Biochemist: The target is a nuclear transport factor 2 family protein from an unclassified Rhodococcus.

Target sequence: MNNPRAHAASRATARETVERYYELIDNGEVEAIDTFVVEHFSADSFVHRPESLRGGGRLDGLERVRRFSTSAAKHSGGPGAMRIGTVLVDPCADGWNILVELHFRIGDNWSRAMEWWTFHDGKATGIQAFYWDTAAMLAPASANVETV

Starting minibinder: SDKEQKAEVRATLKELRKEVKAVNKDPEKTKKGLDIINEAFDALAKEPATPELKIFGDLAIGDVRDIIKAMQ

The two are predicted to dock like this:
């Protein structure tokens, strides 16, 4: 990538893909995010979440990435329940690393994560999720605030 | 609603369990499919209807469907 203008546009496009993905989830856009993932993710892309979570581990391939993404949008907490904080964009061989500070609400409580995106040849190739408090996500129902 | 979405996932898993047992062409895949279904039922019965639980249920459904296709 020796063309400065093409390089800058590639960086901006990768960042915009990341921001739009989270916007589609936050807005609950199930059909739009499915089309978006097909367009912007590579065929061998993956989503990798902590193995300790129910359904965690590595979800390999565009079909599983589509399923995760549409399900996340379907079950979002509504607009404003997912917010992006700091976004760091760093070049790598033939692509980009993008680290996203993510804040999301589960019920009345805010959680946060860092999500590491990789891009190659203009497509997202992977997302790795690092949750601040995975133990809280595993807590049984009795650990929640009383419903009375 | 959260209640309706959880019930929908459970209903789908019940139908998939029947289908896994009916196809049953590969003992290892059959066991894997049934294990996924049973884990999902257990979680849905015991845990609050959080977005994470519902996403887990949807992913379990997809994984079982892939297993069924792989046996056909």
């Amino acid at each position: 990538m020796n063309n400065p203008r093409a390089h800058a546009a590639s960086r901006a496009t990768a960042r915009e893909t990341v921001e739009r993905y989270y916007e589609l989830i936050d807005n609950g856009e199930v059909e739009a995010i499915d089309t978006f993932v097909v367009e912007h993710f590579s065929a061998d892309s993956f989503v990798h979440r902590p193995e300790s979570l129910r359904g965690g581990g590595r979800l390999d391939g565009l079909e599983r990435v589509r399923r995760f993404s549409t399900s996340a949008a379907k079950h979002s907490g509504g607009p404003g329940a997912m917010r992006i904080g700091t976004v760091l964009v760093d070049p790598c061989a033939d692509g980009w690393n993008i680290l996203v500070e993510l804040h999301f609400r589960i019920g009345d409580n805010w959680s946060r994560a860092m999500e590491w995106w990789t891009f190659h040849d203009g497509k997202a190739t992977g997302i790795q999720a690092f949750y601040w408090d995975t133990a809280a996500m595993l807590a049984p129902a009795s650990a929640n605030v009383e419903t009375v | 609603s959260d209640k309706e979405q959880k019930a929908e996932v459970r209903a789908t898993l019940k139908e998939l369990r029947k289908e896994v047992k009916a196809v049953n062409k590969d003992p290892e895949k059959t066991k894997k499919g049934l294990d996924i279904i049973n884990e999902a039922f257990d979680a849905l019965a015991k845990e609050p209807a959080t977005p994470e639980l519902k996403i887990f249920g949807d992913l379990a459904i997809g994984d079982v469907r892939d297993i069924i296709k792989a046996m056909q």

All structures and binding effects here are computed, not observed.

What does the first trial, binder mutation E47R, do?

Structural biologist: E47, in a binder loop, forms a salt bridge with target R54. The mutation is predicted to weaken binding. Arginine finds no lasting contact, probably because it faces a like charge. The starting design remains the reference, meaning the best design so far, on which each trial builds.

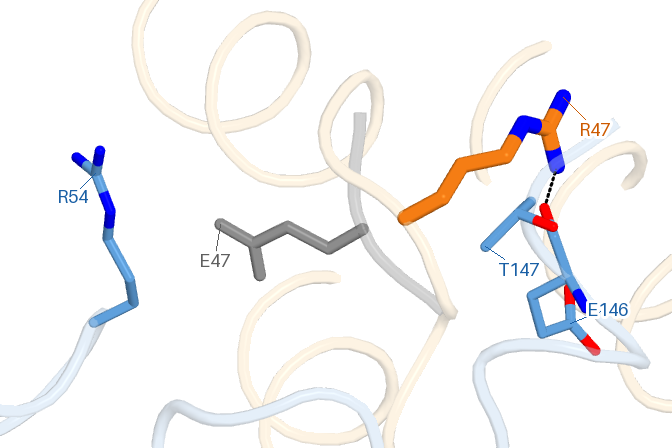
E47R near target R54, E146 and T147, with the old side chain gray, the new one orange and target residues blue. Only one of the repeated predictions is pictured each time, with dashes for its possible hydrogen bonds; the description keeps to bonds found in a majority of the models.

Biochemist: What about E8R/I55V/D58E?

Structural biologist: Binder E8 has no stable partner. In helix 3, I55 rests against target F68, S71, A72 and H75, while D58 hydrogen-bonds to S71 and H75. The calculation strongly disfavors the combination. The binder shifts, valine keeps only F68 and S71, glutamate loses the hydrogen bonds, and arginine approaches the positive target K74. Any of these could contribute.

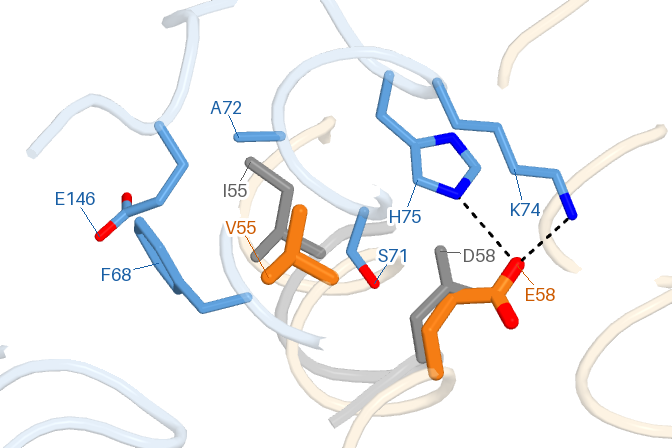
I55V/D58E with target F68, S71, A72, K74 and H75.

Biochemist: And I55N alone?

Structural biologist: Replacing the isoleucine on that four-residue patch gives a large predicted loss. Asparagine touches target F68 and hydrogen-bonds to S71, but loses A72 and H75. One polar bond apparently cannot replace broad hydrophobic contact.

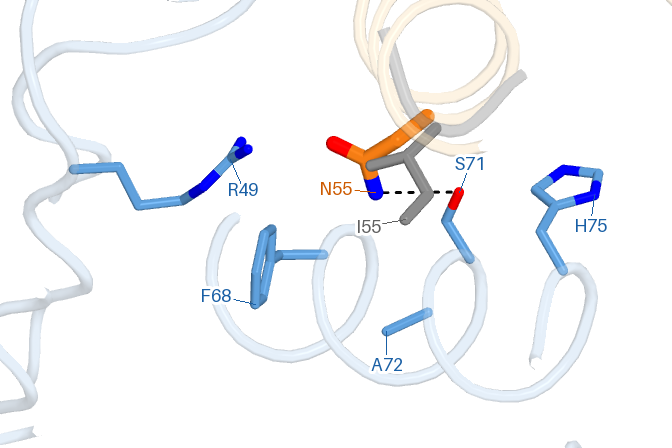
I55N with target F68, S71, A72 and H75.

Biochemist: How does P48L/K54Q/D58L fare?

Structural biologist: Binder P48 is a loop residue without a regular partner, K54 lies against target H75, and D58 bonds to S71 and H75. The set is predicted to be very damaging. No reliable binding arrangement emerges. Leucine's side chain cannot hydrogen-bond, which may matter, but its effect isn't isolated.

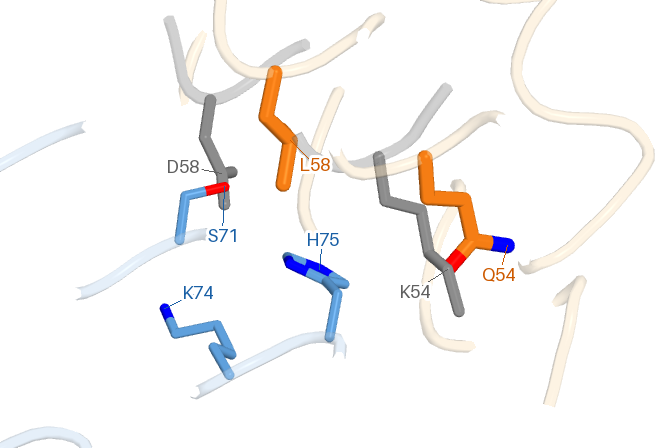
K54Q/D58L with target S71, K74 and H75.

Biochemist: What happens with T50D?

Structural biologist: This binder loop threonine only grazes target I106. Aspartate is disfavored by the calculation. It brushes target R54 and A141 instead, and such faint contacts don't explain the result.

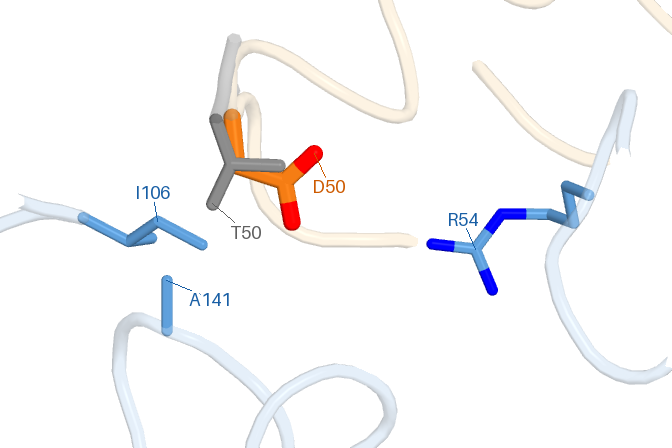
T50D with target R54, I106 and A141.

Biochemist: And F56Y?

Structural biologist: F56, in binder helix 3, lies against target loop residues R54 and G55. Tyrosine is predicted to strengthen binding, so this becomes the reference. It keeps both contacts, while binder P51 eases away from target H75. The hydroxyl may suit this polar loop, though no new hydrogen bond appears.

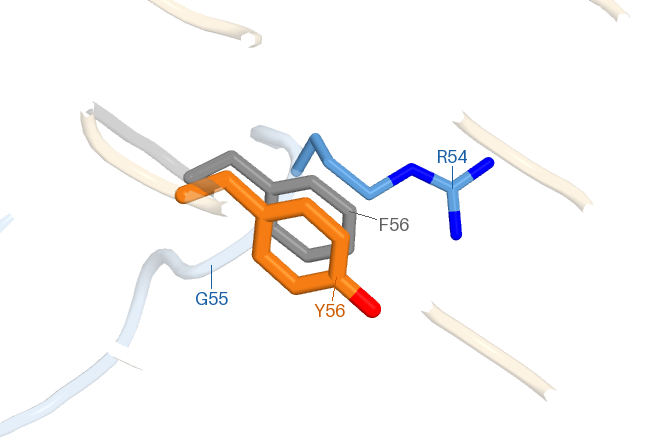
F56Y with target R54 and G55.

Biochemist: What does G62Q do on that background?

Structural biologist: G62, also in helix 3, just skims target R67. The predicted loss is large. The binder can no longer be placed with confidence, so crowding by the added side chain is only a guess.

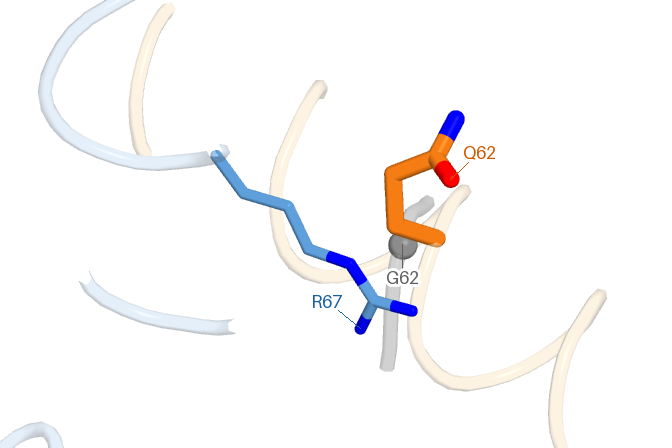
G62Q with target R67.

Biochemist: How about P51S/K54W/D63E?

Structural biologist: Along helix 3, P51 grazes target H75, K54 rests on it, and D63 pairs with target R64. The calculation favors this set, and all three mutations join Y56 in the reference. Serine and tryptophan both sit against H75, and glutamate bridges target R64 and R67, although binder D58 loses a salt bridge to target K74. Glutamate's reach and tryptophan's broad ring plausibly help, but no single mutation can take the credit.

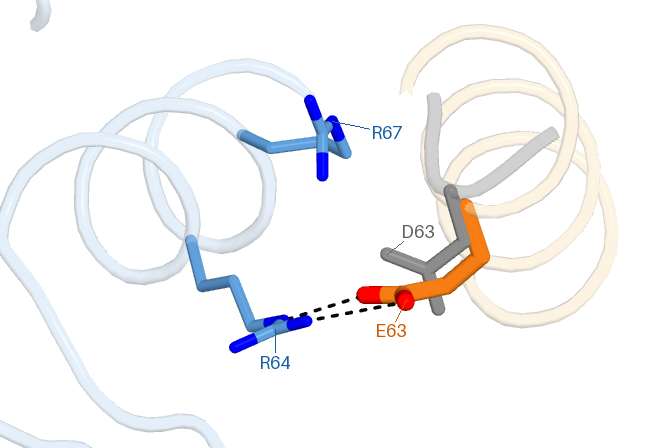
D63E with target R64 and R67.

Biochemist: What comes of E28K/Y56F/G62Q?

Structural biologist: E28, in binder helix 2, has no lasting contact; Y56 meets target R54 and G55, and G62 skims R67. Binding is predicted to weaken sharply. Lysine stays unengaged, phenylalanine keeps the loop contacts, and glutamine presses on R67. Binder L59 loses contact with the target's own L59, which may outweigh new salt bridges from binder D42 and D58 to target R54 and K74, respectively.

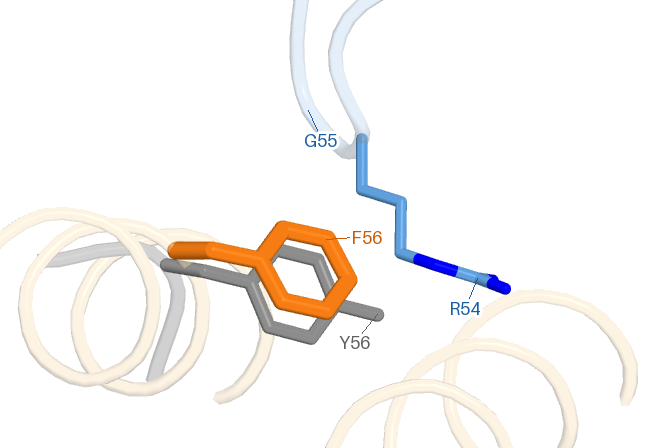
Y56F with target R54 and G55.

Biochemist: And E39D/A49G/Y56F?

Structural biologist: E39 in helix 2 brushes target R54, loop residue A49 has no stable partner, and Y56 lies on R54 and G55. The set is predicted to be tolerated, with essentially no change, so the reference stays. Aspartate bridges to R54, glycine remains unengaged, phenylalanine keeps its contacts, and binder D58 pairs with target K74. The added bridges might offset the missing hydroxyl.

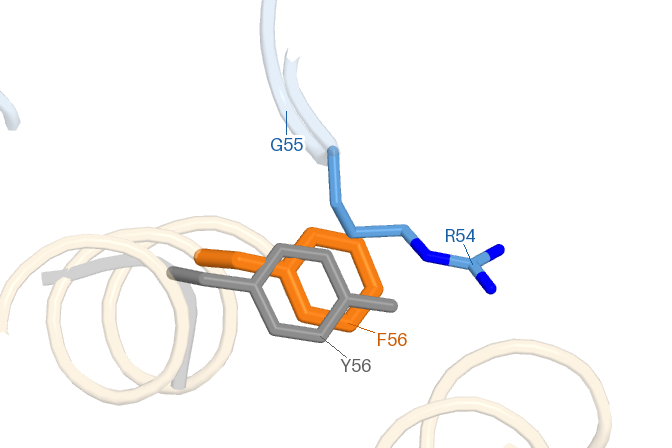
Y56F beside target R54 and G55.

Biochemist: What about Q5E/E47W/D58L?

Structural biologist: Q5 in helix 1 grazes target H75, E47 lies against and pairs with R54, and D58 bonds to S71 and H75. This is strongly disfavored, and no dependable placement results. Removing two acidic anchors is a plausible cause, though D58L again comes with other mutations.

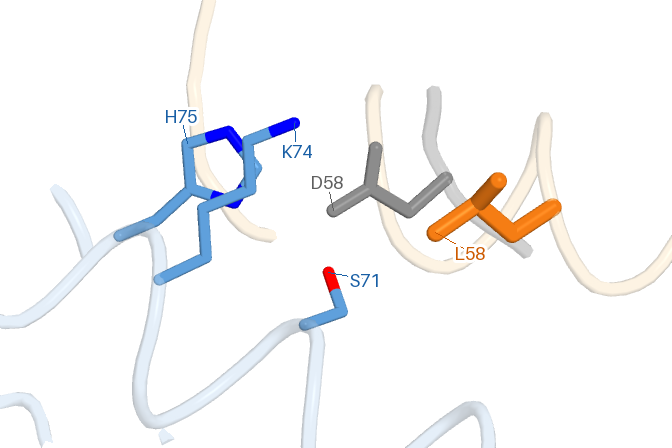
D58L with target S71, K74 and H75.

Biochemist: How does Q5S/I55M/G62S do?

Structural biologist: Binder Q5 and G62 lightly touch target H75 and R67, respectively, while I55 covers the patch around F68. There is a large predicted loss. S5 has no stable contact, and methionine keeps target F68, S71 and A72 but misses H75. S62 leans on R67, and the two L59 residues separate. Both helix 3 mutations may disturb the fit.

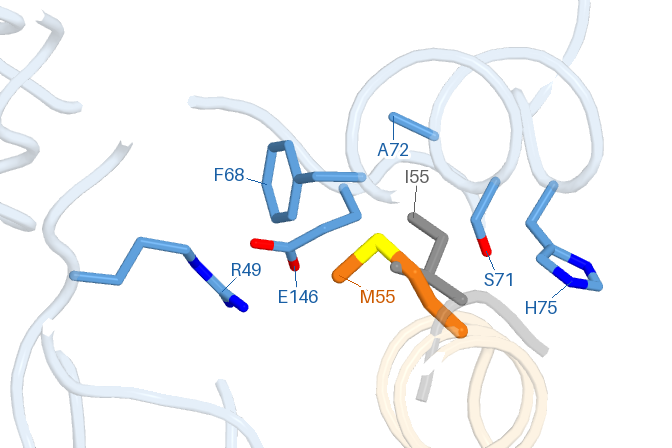
I55M with target F68, S71, A72 and H75.

Biochemist: And W54K/Y56F/E63D?

Structural biologist: Binder W54 contacts target H75, Y56 contacts R54 and G55, and E63 bridges R64 and R67. Restoring the starting residues is predicted to weaken binding greatly. Lysine and phenylalanine keep the same partners, but aspartate bridges only R64. That supports the three reference residues as a group, perhaps through greater surface and reach.

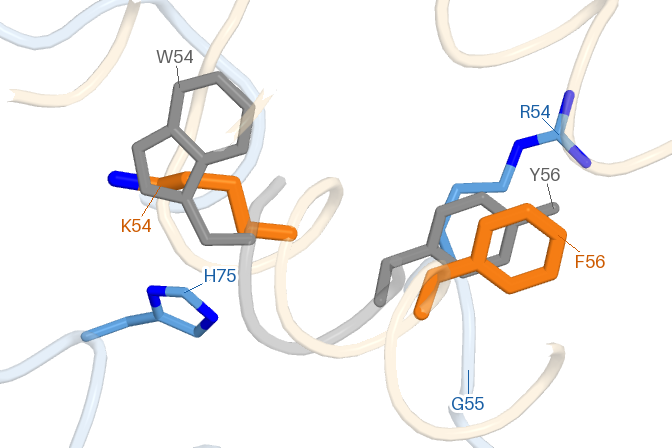
W54K/Y56F with target R54, G55 and H75.

Biochemist: What does G62Q alone do to the present reference?

Structural biologist: The glycine still only skims target R67. Glutamine is predicted to be damaging. It settles against R67 and binder D58 gains a bridge to target K74, but the two L59 residues part. That also happens in the serine variant, suggesting that a side chain here displaces useful hydrophobic packing.

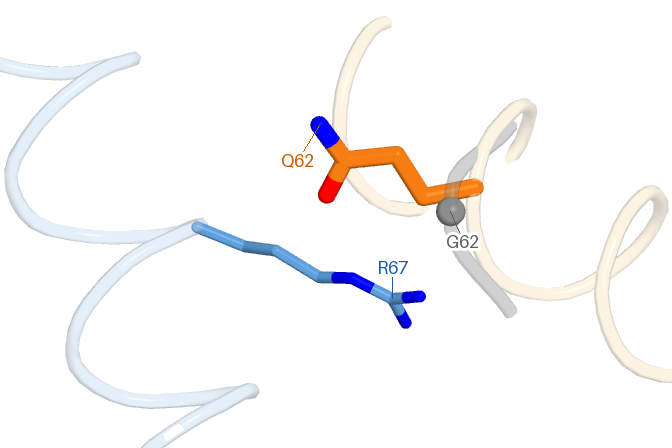
G62Q beside target R67.

Biochemist: What about E52D/D58S/G62N?

Structural biologist: Binder E52 pairs with target R49 and touches M137, D58 bonds to S71 and H75, and G62 grazes R67. The calculation heavily disfavors the set and yields no trustworthy arrangement. Shortening two polar side chains and enlarging the glycine could each be responsible.

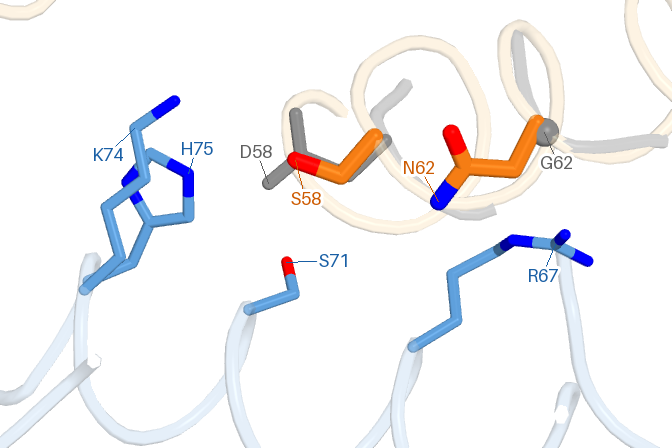
D58S/G62N laid onto the reference's pose, with target R67, S71, K74 and H75.

Biochemist: And I55N/L59F/D66Y?

Structural biologist: Binder I55 covers the F68 patch, binder L59 meets target L59, R67 and F68, and D66 pairs with R67. Predicted binding falls steeply, and the binder's position is uncertain. I55N alone is very damaging in the starting design's prediction and might suffice here, so the other two cannot be judged.

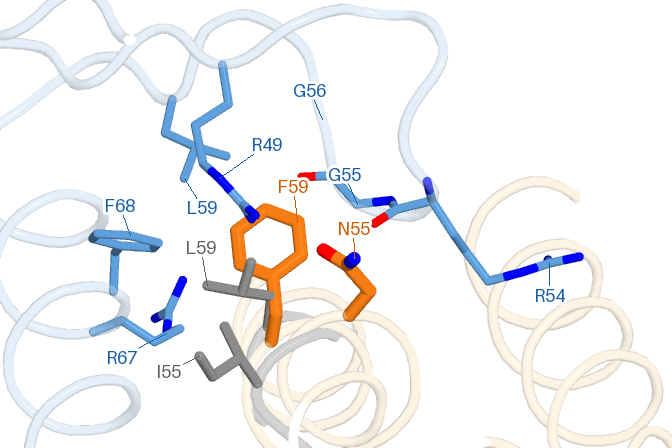
I55N/L59F laid onto the reference's pose, with target L59, R67 and F68.

Biochemist: How does Q5L/Y56I/E63D fare?

Structural biologist: Binder Q5 brushes target H75, Y56 rests on R54 and G55, and E63 bridges R64 and R67. The result is a large predicted loss. Leucine has no lasting contact, yet isoleucine and aspartate keep their predecessors' partners, and binder K46 gains contact with target R54. The contacts don't explain this, though losing the aromatic ring may matter.

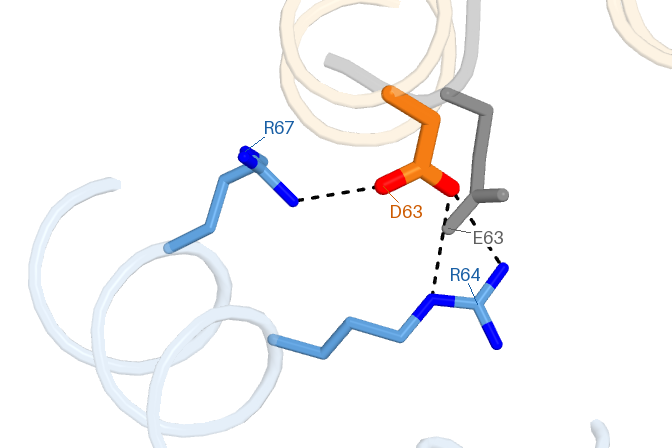
E63D with target R64 and R67.

Biochemist: Which design comes out best?

Structural biologist: The one carrying P51S/K54W/F56Y/D63E, a large predicted gain over the start, with a confidently modelled interface.

Final sequence: SDKEQKAEVRATLKELRKEVKAVNKDPEKTKKGLDIINEAFDALAKEPATSELWIYGDLAIGEVRDIIKAMQ

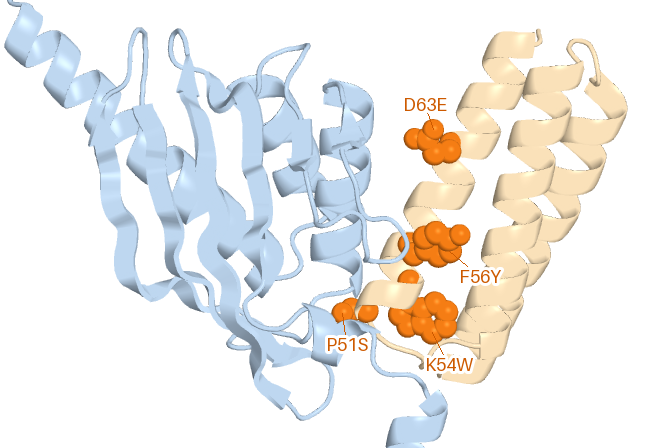
The final complex, with the target pale blue, the binder pale orange and side chains that differ from the start as orange spheres.

Biochemist: So what does this target want from a binder?

Structural biologist: The predictions favor an interface carried by binder helix 3, with a hydrophobic center. Isoleucine at 55 covers target F68, S71, A72 and H75, and leucine at 59 meets target L59, R67 and F68. Tyrosine is preferred at 56, against target R54 and G55. Serine at 51 and tryptophan at 54 contact target H75, although their support comes only from combined mutations.

Around that center, acidic binder residues match the target's arginines: E47 with R54, E52 with R49, E63 with R64 and R67, and D66 with R67. Binder D58 supplies hydrogen bonds to target S71 and H75.

Single mutations argue against arginine at binder position 47, aspartate at 50, asparagine at 55 and glutamine at 62, where glycine seems safest. Every combination replacing D58 is also disfavored. Extra salt bridges don't appear to compensate when the central packing is lost.